# Designing a minibinder against a BON domain-containing protein

A proline sits within a helix of the target, a BON domain-containing protein from Flavihumibacter solisilvae. Its nonpolar ring lies among leucine and isoleucine side chains, next to a stretch of strand and loop with accessible backbone. A helical, 73-residue minibinder is modelled against this surface. All structures and binding outcomes here are computed predictions, not measurements.

Target sequence: MGLIVALSACKPKDADIEKSIAGAISAYPGVSVTVNDGTATLTGEVADESTRSAVETAAKSVKGVKSVNNQLTVPPPPPPPVTINPDATLQQSVSTIITDMKLSKVNAAVSDGVITLTGEIKKAELPGLIQKLNEIKPKKIENKLVIK

Starting binder: SSREFQEFVNKMYNYAGGRPEAFRLASELLEADGDYARQLAIVEKMEKLVAGYPEMARKVRRFKRYVLRKLAQ

This is the structural model for those sequences.
Amino acid sequence: MGLIVALSACKPKDADIEKSIAGAISAYPGVSVTVNDGTATLTGEVADESTRSAVETAAKSVKGVKSVNNQLTVPPPPPPPVTINPDATLQQSVSTIITDMKLSKVNAAVSDGVITLTGEIKKAELPGLIQKLNEIKPKKIENKLVIK
Amino acid sequence: SSREFQEFVNKMYNYAGGRPEAFRLASELLEADGDYARQLAIVEKMEKLVAGYPEMARKVRRFKRYVLRKLAQ
């Protein structure tokens, strides 16, 4: 009873299985397969874990496959985009407008691009304030001012 | 000016954003504080302007009812 363990010899059936797997995974570029003694080894790089699992499942579905050794790699996720804190910039612009217009009873808070206005404003001053605030392109203005 | 008037003026300015005609109408409405007949004429123009925007159209209709109620007093 001889067992050839260290040899990577492919049986003729392994080549047929390999061809079938290559067809089953043909939708996934950059993936390679080898079959040895019914074990399919998947190598290459795929975009994400969902794809890595889908390729494995496709290979497992092929007749004659005994097991799948999934050596596919997924690149690390891209770093999060560098964000400038746009609320801080917007808050500074809003504060400058309010100070320049001498609106000492107006308060403004900025969160998620939304300007929230509270306090008191004279009727004559309201259109100018809203116009100036719209020019700096907030996501939204929540105007809760009391008009005097 | 009443709370209803102030709240609606503020809502109209918020809707206006970058919409010049809406900004103009909101400003005209503000100048018409206390003048319900003038307010009604302005609100009827607003109804046409916001007809394709159901949420704002409902707010305009509600304020129109307020103005009509004040005219009947």

Residues numbered above 100 belong to the target, and all substitutions are in the binder. The proline is P127.

At the start, the binder's first helix follows the target's strands. Q6 and V9 touch I147, N14 touches E142 and N143, and Q6 and N10 hydrogen-bond to the target's backbone. Y13, with F23 and L30 of the second helix, covers the surface around P127. In the binder's loops, the G17 backbone hydrogen-bonds to N134, and D33 forms a salt bridge with K123. Each variant is made from the running best, initially this design, and compared with it.

## 1. N14D

As a result of N14D, predicted affinity rises. In the first helix, aspartate keeps asparagine's contacts with E142 and N143 and adds a hydrogen bond to the N143 backbone. The side chains are similar in size, but a carboxylate is a stronger hydrogen-bond acceptor, which may explain the gain. D14 is carried forward.

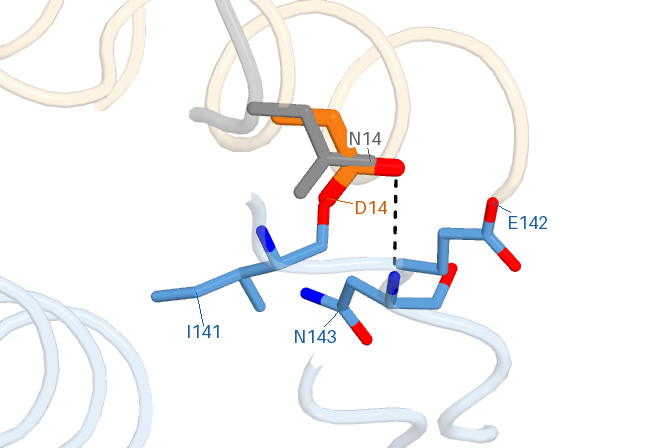
N14D near I141, E142 and N143, with the old side chain in gray, the new one in orange and target residues in blue. In every panel, a dashed line is a polar contact in that particular model; the discussion ignores those that don't recur across predictions.

## 2. G18E

The predicted effect of G18E on binding is favorable. Glycine, in the loop after the first helix, has no steady contact with the target. Glutamate reaches K137, lies against it and forms a salt bridge. This pairing of opposite charges is the likely benefit, and E18 joins the running best.

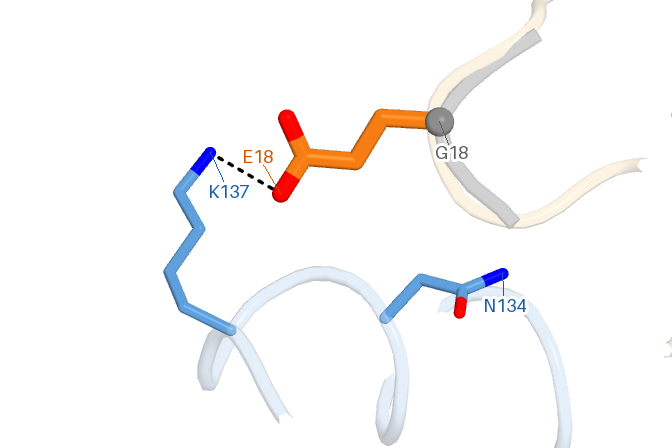
G18E with the target's N134 and K137.

## 3. L30M

Consider L30M, which is predicted to hurt binding badly. L30 reaches from the second helix to K123, L126, P127 and I147, linking the target's helix and strand. With methionine, the binder cannot be placed reliably. Both residues are hydrophobic, so leucine's branched shape probably matters. L30 stays.

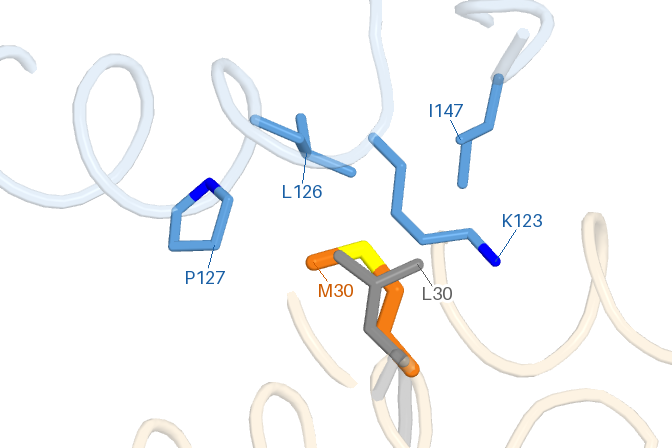
L30M amid K123, L126, P127 and I147.

## 4. N10R, Y13H, E18L and S27E

With N10R, Y13H, E18L and S27E together, predicted affinity falls steeply, and the docking becomes uncertain. Arginine replaces the small amide that hydrogen-bonds to N143 and the L145 backbone. Histidine offers less surface than tyrosine for L126, P127 and I130, leucine cannot form a salt bridge with K137, and glutamate puts charge where S27 grazes P127. Any of these could contribute, and none is kept.

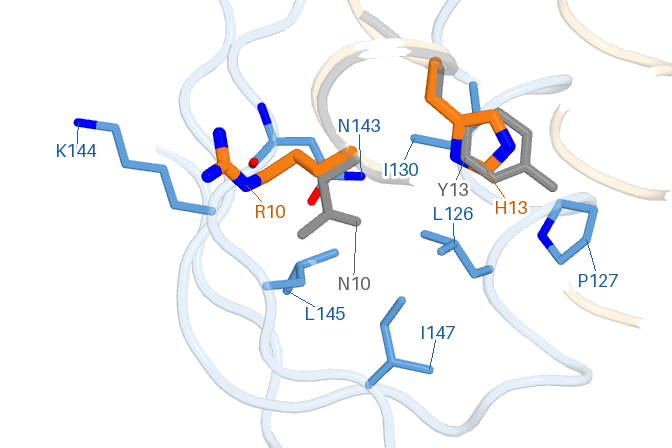
N10R and Y13H laid onto the earlier pose, near L126, P127, I130, N143, L145 and I147.

## 5. D14N

The computed effect of D14N is strongly unfavorable. The restored asparagine hydrogen-bonds to the I141 backbone, but gives up aspartate's contacts with E142 and N143, including the backbone bond. Even with E18 present, the neutral amide seems a poor substitute for the carboxylate. D14 stays.

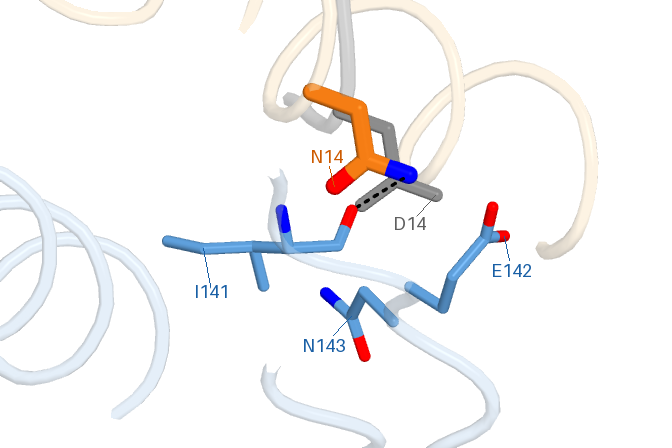
D14N beside I141, E142 and N143.

## 6. E18K and L30I

Take E18K with L30I: the pair is expected to weaken binding greatly, and no dependable pose emerges. Lysine puts a positive charge opposite K137, in place of the salt bridge. Isoleucine branches closer to the backbone than leucine and may fit poorly among K123, L126, P127 and I147. The two effects cannot be separated, and both substitutions are dropped.

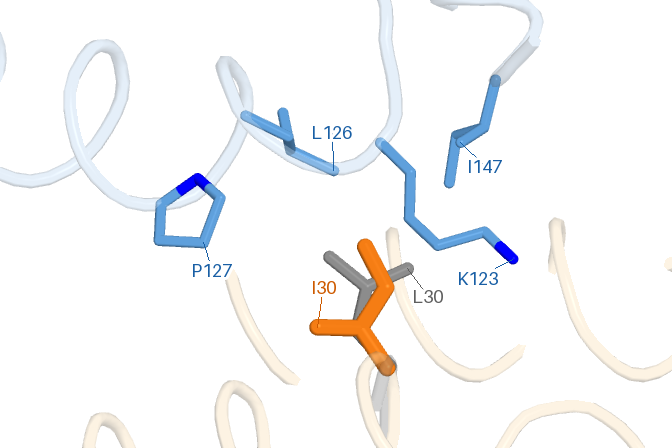
L30I with K123, L126, P127 and I147.

## 7. Q6P and E18W

Q6P and E18W together cause a large loss of predicted affinity, leaving the binder's position unresolved. Proline lacks the side-chain amide with which Q6 can bond to the I147 backbone, and it tends to disrupt helices. Tryptophan removes the charge that pairs with K137. Either could be responsible, and the running best is unchanged.

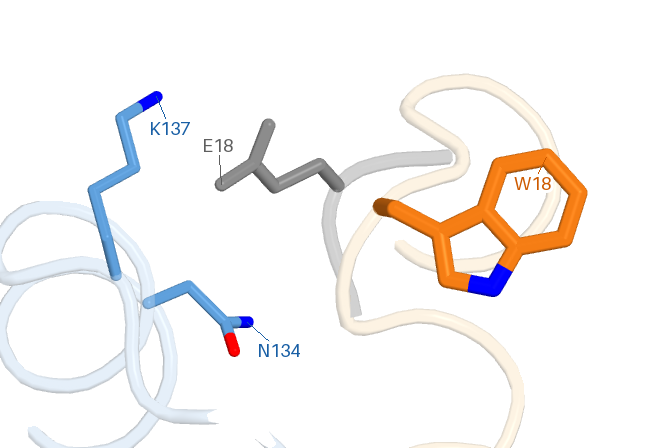
E18W laid onto the earlier pose, near N134 and K137.

## 8. Q6Y

For Q6Y, the modelled effect on binding is very unfavorable. Tyrosine still touches I147 and also reaches K123, but the hydrogen bond to the I147 backbone disappears. The binder's L30 loses contact with I147 too. The ring apparently cannot make up for glutamine's bond and may disturb the neighboring fit. Q6 stays.

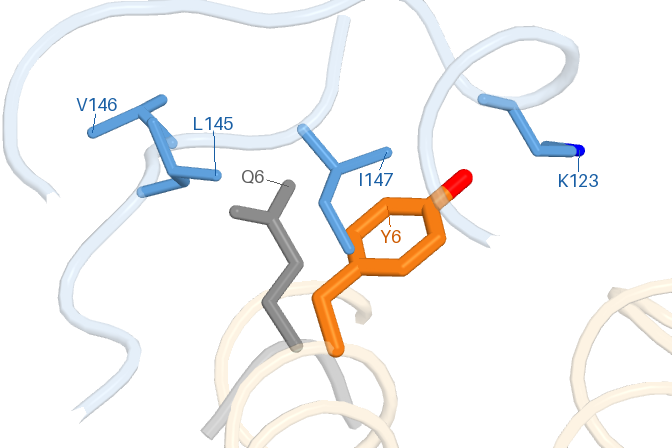
Q6Y near K123, L145, V146 and I147.

## 9. S27T and E31F

Now take S27T and E31F, which together are predicted to help binding. Both lie in the second helix. Serine only brushes P127, whereas threonine, with its extra methyl group, rests against the ring. E31 has no steady target contact, but phenylalanine lies against K123, whose long hydrocarbon stem can accommodate an aromatic partner. Either contact may supply the gain, and both substitutions are carried forward.

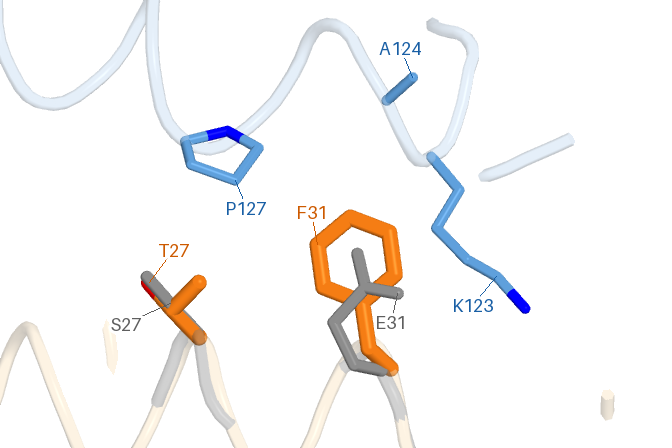
E31F and S27T with K123, A124 and P127.

## 10. F5W, F8V, Y15W and K48R

As a result of F5W, F8V, Y15W and K48R, computed affinity increases. In the first helix, W5 reaches K123 and I147, which the smaller phenylalanine does not steadily touch. Positions 8 and 15, and position 48 in the third helix, make no steady target contact before or after. Elsewhere, D33 settles against K123 while Y13 loses P127.

W5 offers the most visible explanation, but it is not tested alone, and the others could act through the binder's fold. All four enter the running best.

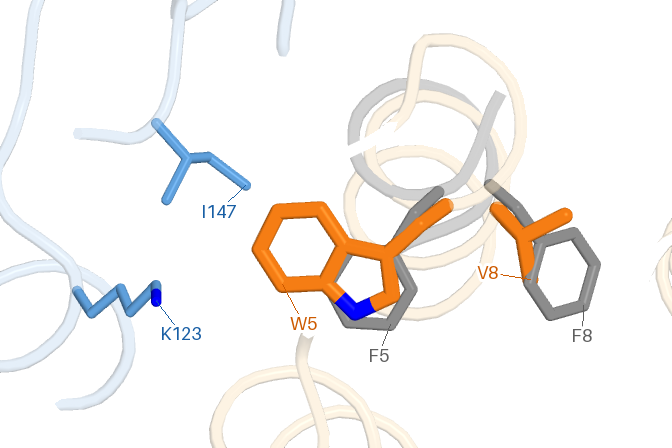
F5W and F8V, shown with the target's K123 and I147.

## 11. A22G and F23W

The expected effect of A22G with F23W is favorable. Position 22, in the second helix, has no steady target contact with either residue. Tryptophan keeps phenylalanine's contacts with P127 and Q131, loses I130, and hydrogen-bonds to the P127 backbone. Its ring NH is a donor that phenylalanine lacks, a plausible advantage, although G22 may also contribute. Both are kept.

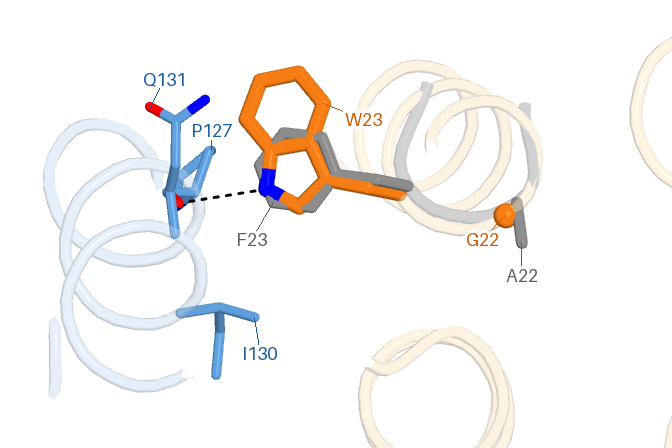
F23W and A22G near P127, I130 and Q131.

## 12. D14I

Consider D14I, which is predicted to harm binding severely. Isoleucine touches I130, I141 and N143, but loses E142 and the bond to the N143 backbone. Other binder residues shift: Q6 trades side-chain contact with I147 for V146, W23 gains I130 as Y13 loses it, and G17 no longer bonds to N134. The added hydrophobic contact seems not to repay the lost polar interactions. D14 remains.

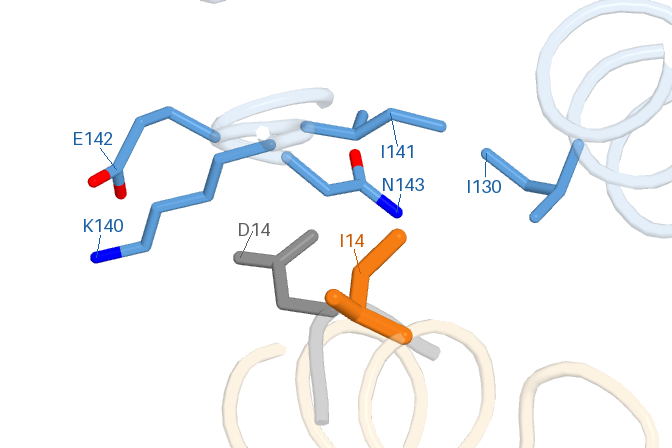
D14I among I130, K140, I141, E142 and N143.

## 13. Q6I and D33T

With Q6I and D33T, predicted affinity drops sharply, and the complex has no reliable arrangement. Isoleucine's side chain cannot hydrogen-bond to the I147 backbone, and neutral threonine cannot form a salt bridge with K123. The first loss echoes Q6Y, but the share due to D33T is unknown. Neither is kept.

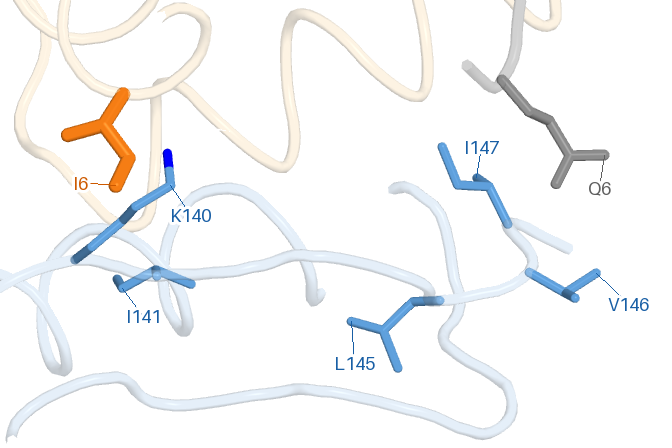
Q6I laid onto the earlier pose, with L145, V146 and I147.

## 14. L30F

The modelled effect of L30F on binding is strongly unfavorable, with no trustworthy placement of the binder. A broad, rigid ring may not fit where leucine meets K123, L126, P127 and I147. Together with L30M, this suggests that the position needs a particular shape as well as hydrophobicity. L30 stays.

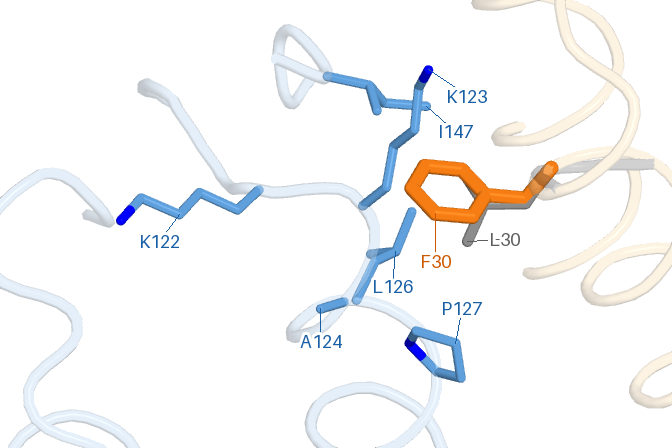
L30F laid onto the earlier pose, amid K123, L126, P127 and I147.

## 15. N10D and E18Q

Take N10D with E18Q, a pair expected to hurt binding greatly. The pose is again uncertain. Both substitutions preserve size but alter charge. Aspartate lacks the amide NH2 that N10 can donate toward N143 or the L145 backbone, while glutamine lacks the charge that attracts K137. Their separate costs are unknown, and both are discarded.

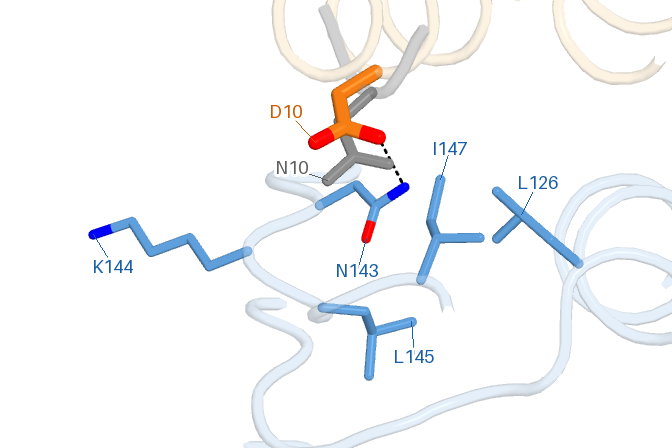
N10D near L126, N143, K144, L145 and I147.

## 16. N10Q and W23M

As a result of N10Q and W23M, much predicted affinity is lost. The longer glutamine keeps the bond to the L145 backbone and still touches N143, but no longer hydrogen-bonds to it. Methionine touches I130 and Q131 and loses P127 entirely.

The first helix also seems to slip. Q6 switches its backbone partner from I147 to L145, V9 leaves I147, and D14 no longer rests against N143. Either substitution could drive the loss, and neither is retained.

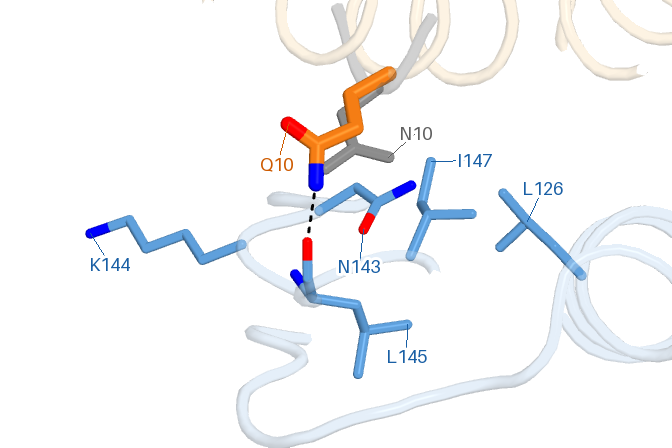
N10Q with L126, N143, K144, L145 and I147.

## 17. W5F, D14N, E18G and W23Y

The computed effect of W5F, D14N, E18G and W23Y is heavily unfavorable. F5 loses K123 and I147, and G18 loses K137. Y23 keeps the bond to the P127 backbone and the contacts with P127 and Q131, and adds I130. Elsewhere, F31 gains A124 while D33 lies less closely against K123.

Here N14 retains aspartate's contacts, including the backbone bond, so that bond alone may not explain the preference for D14. The losses at positions 5 and 18 are plausible causes, but neither is isolated. The running best stands.

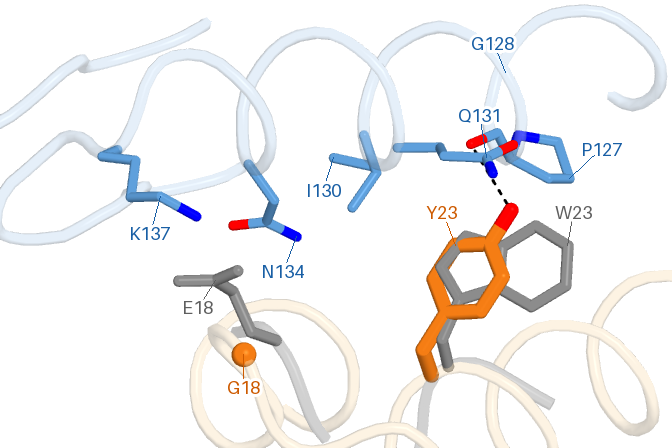
W23Y and E18G near P127, I130, Q131, N134 and K137.

## 18. Q6W, N10L, T27I and D33W

Consider Q6W, N10L, T27I and D33W, which together are predicted to weaken binding greatly. The binder adopts a different pose. W6 lies against P127 and Q131 instead of I147, and L10 only skims P127. I27 moves from P127 to L126 and I147, and W33 meets N134 instead of K123. Removing the hydrogen bonds of Q6 and N10 and the salt bridge of D33 probably takes away interactions that orient the binder. None of these substitutions is kept.

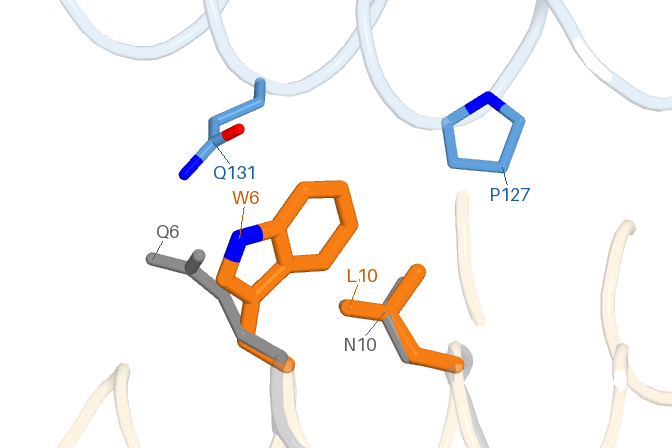
Q6W and N10L near P127 and Q131, with the old binder laid onto the new pose.

## What this target wants from a binder

The best design is variant 11, which carries F5W, F8V, N14D, Y15W, G18E, A22G, F23W, S27T, E31F and K48R. It is predicted to bind far better than the starting design, with a confidently modelled interface.

Final binder: SSREWQEVVNKMYDWAGERPEGWRLATELLFADGDYARQLAIVEKMERLVAGYPEMARKVRRFKRYVLRKLAQ

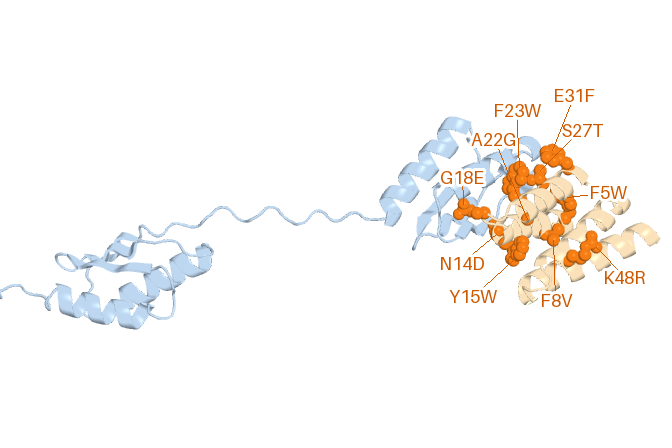
The final complex, with the target in pale blue, the binder in pale orange and side chains that differ from the start as orange spheres.

Along the target's strands, the predictions favor polar side chains that reach the backbone: Q6 for I147, N10 for L145 and D14 for N143. Acidic E18 and D33 pair with K137 and K123 at opposite ends of the site, and the G17 backbone bonds to N134.

Between these, the predictions favor closely fitted nonpolar surface. L30 sits among K123, L126, P127 and I147, while V9 covers I147 and Y13 covers L126 and I130. W5 and F31 lie against K123, T27 meets P127, and W23 combines ring contact with a bond to the P127 backbone. Support for these last four comes only from combined substitutions.

The clearest changes to avoid are methionine or phenylalanine at position 30, tyrosine at position 6, and asparagine or isoleucine at position 14. Variants that replace N10, E18 or D33 also fare poorly, though always with other substitutions present. Overall, the predictions favor adding contacts from unused positions at the rim while preserving the central leucine and the hydrogen bonds to the strands.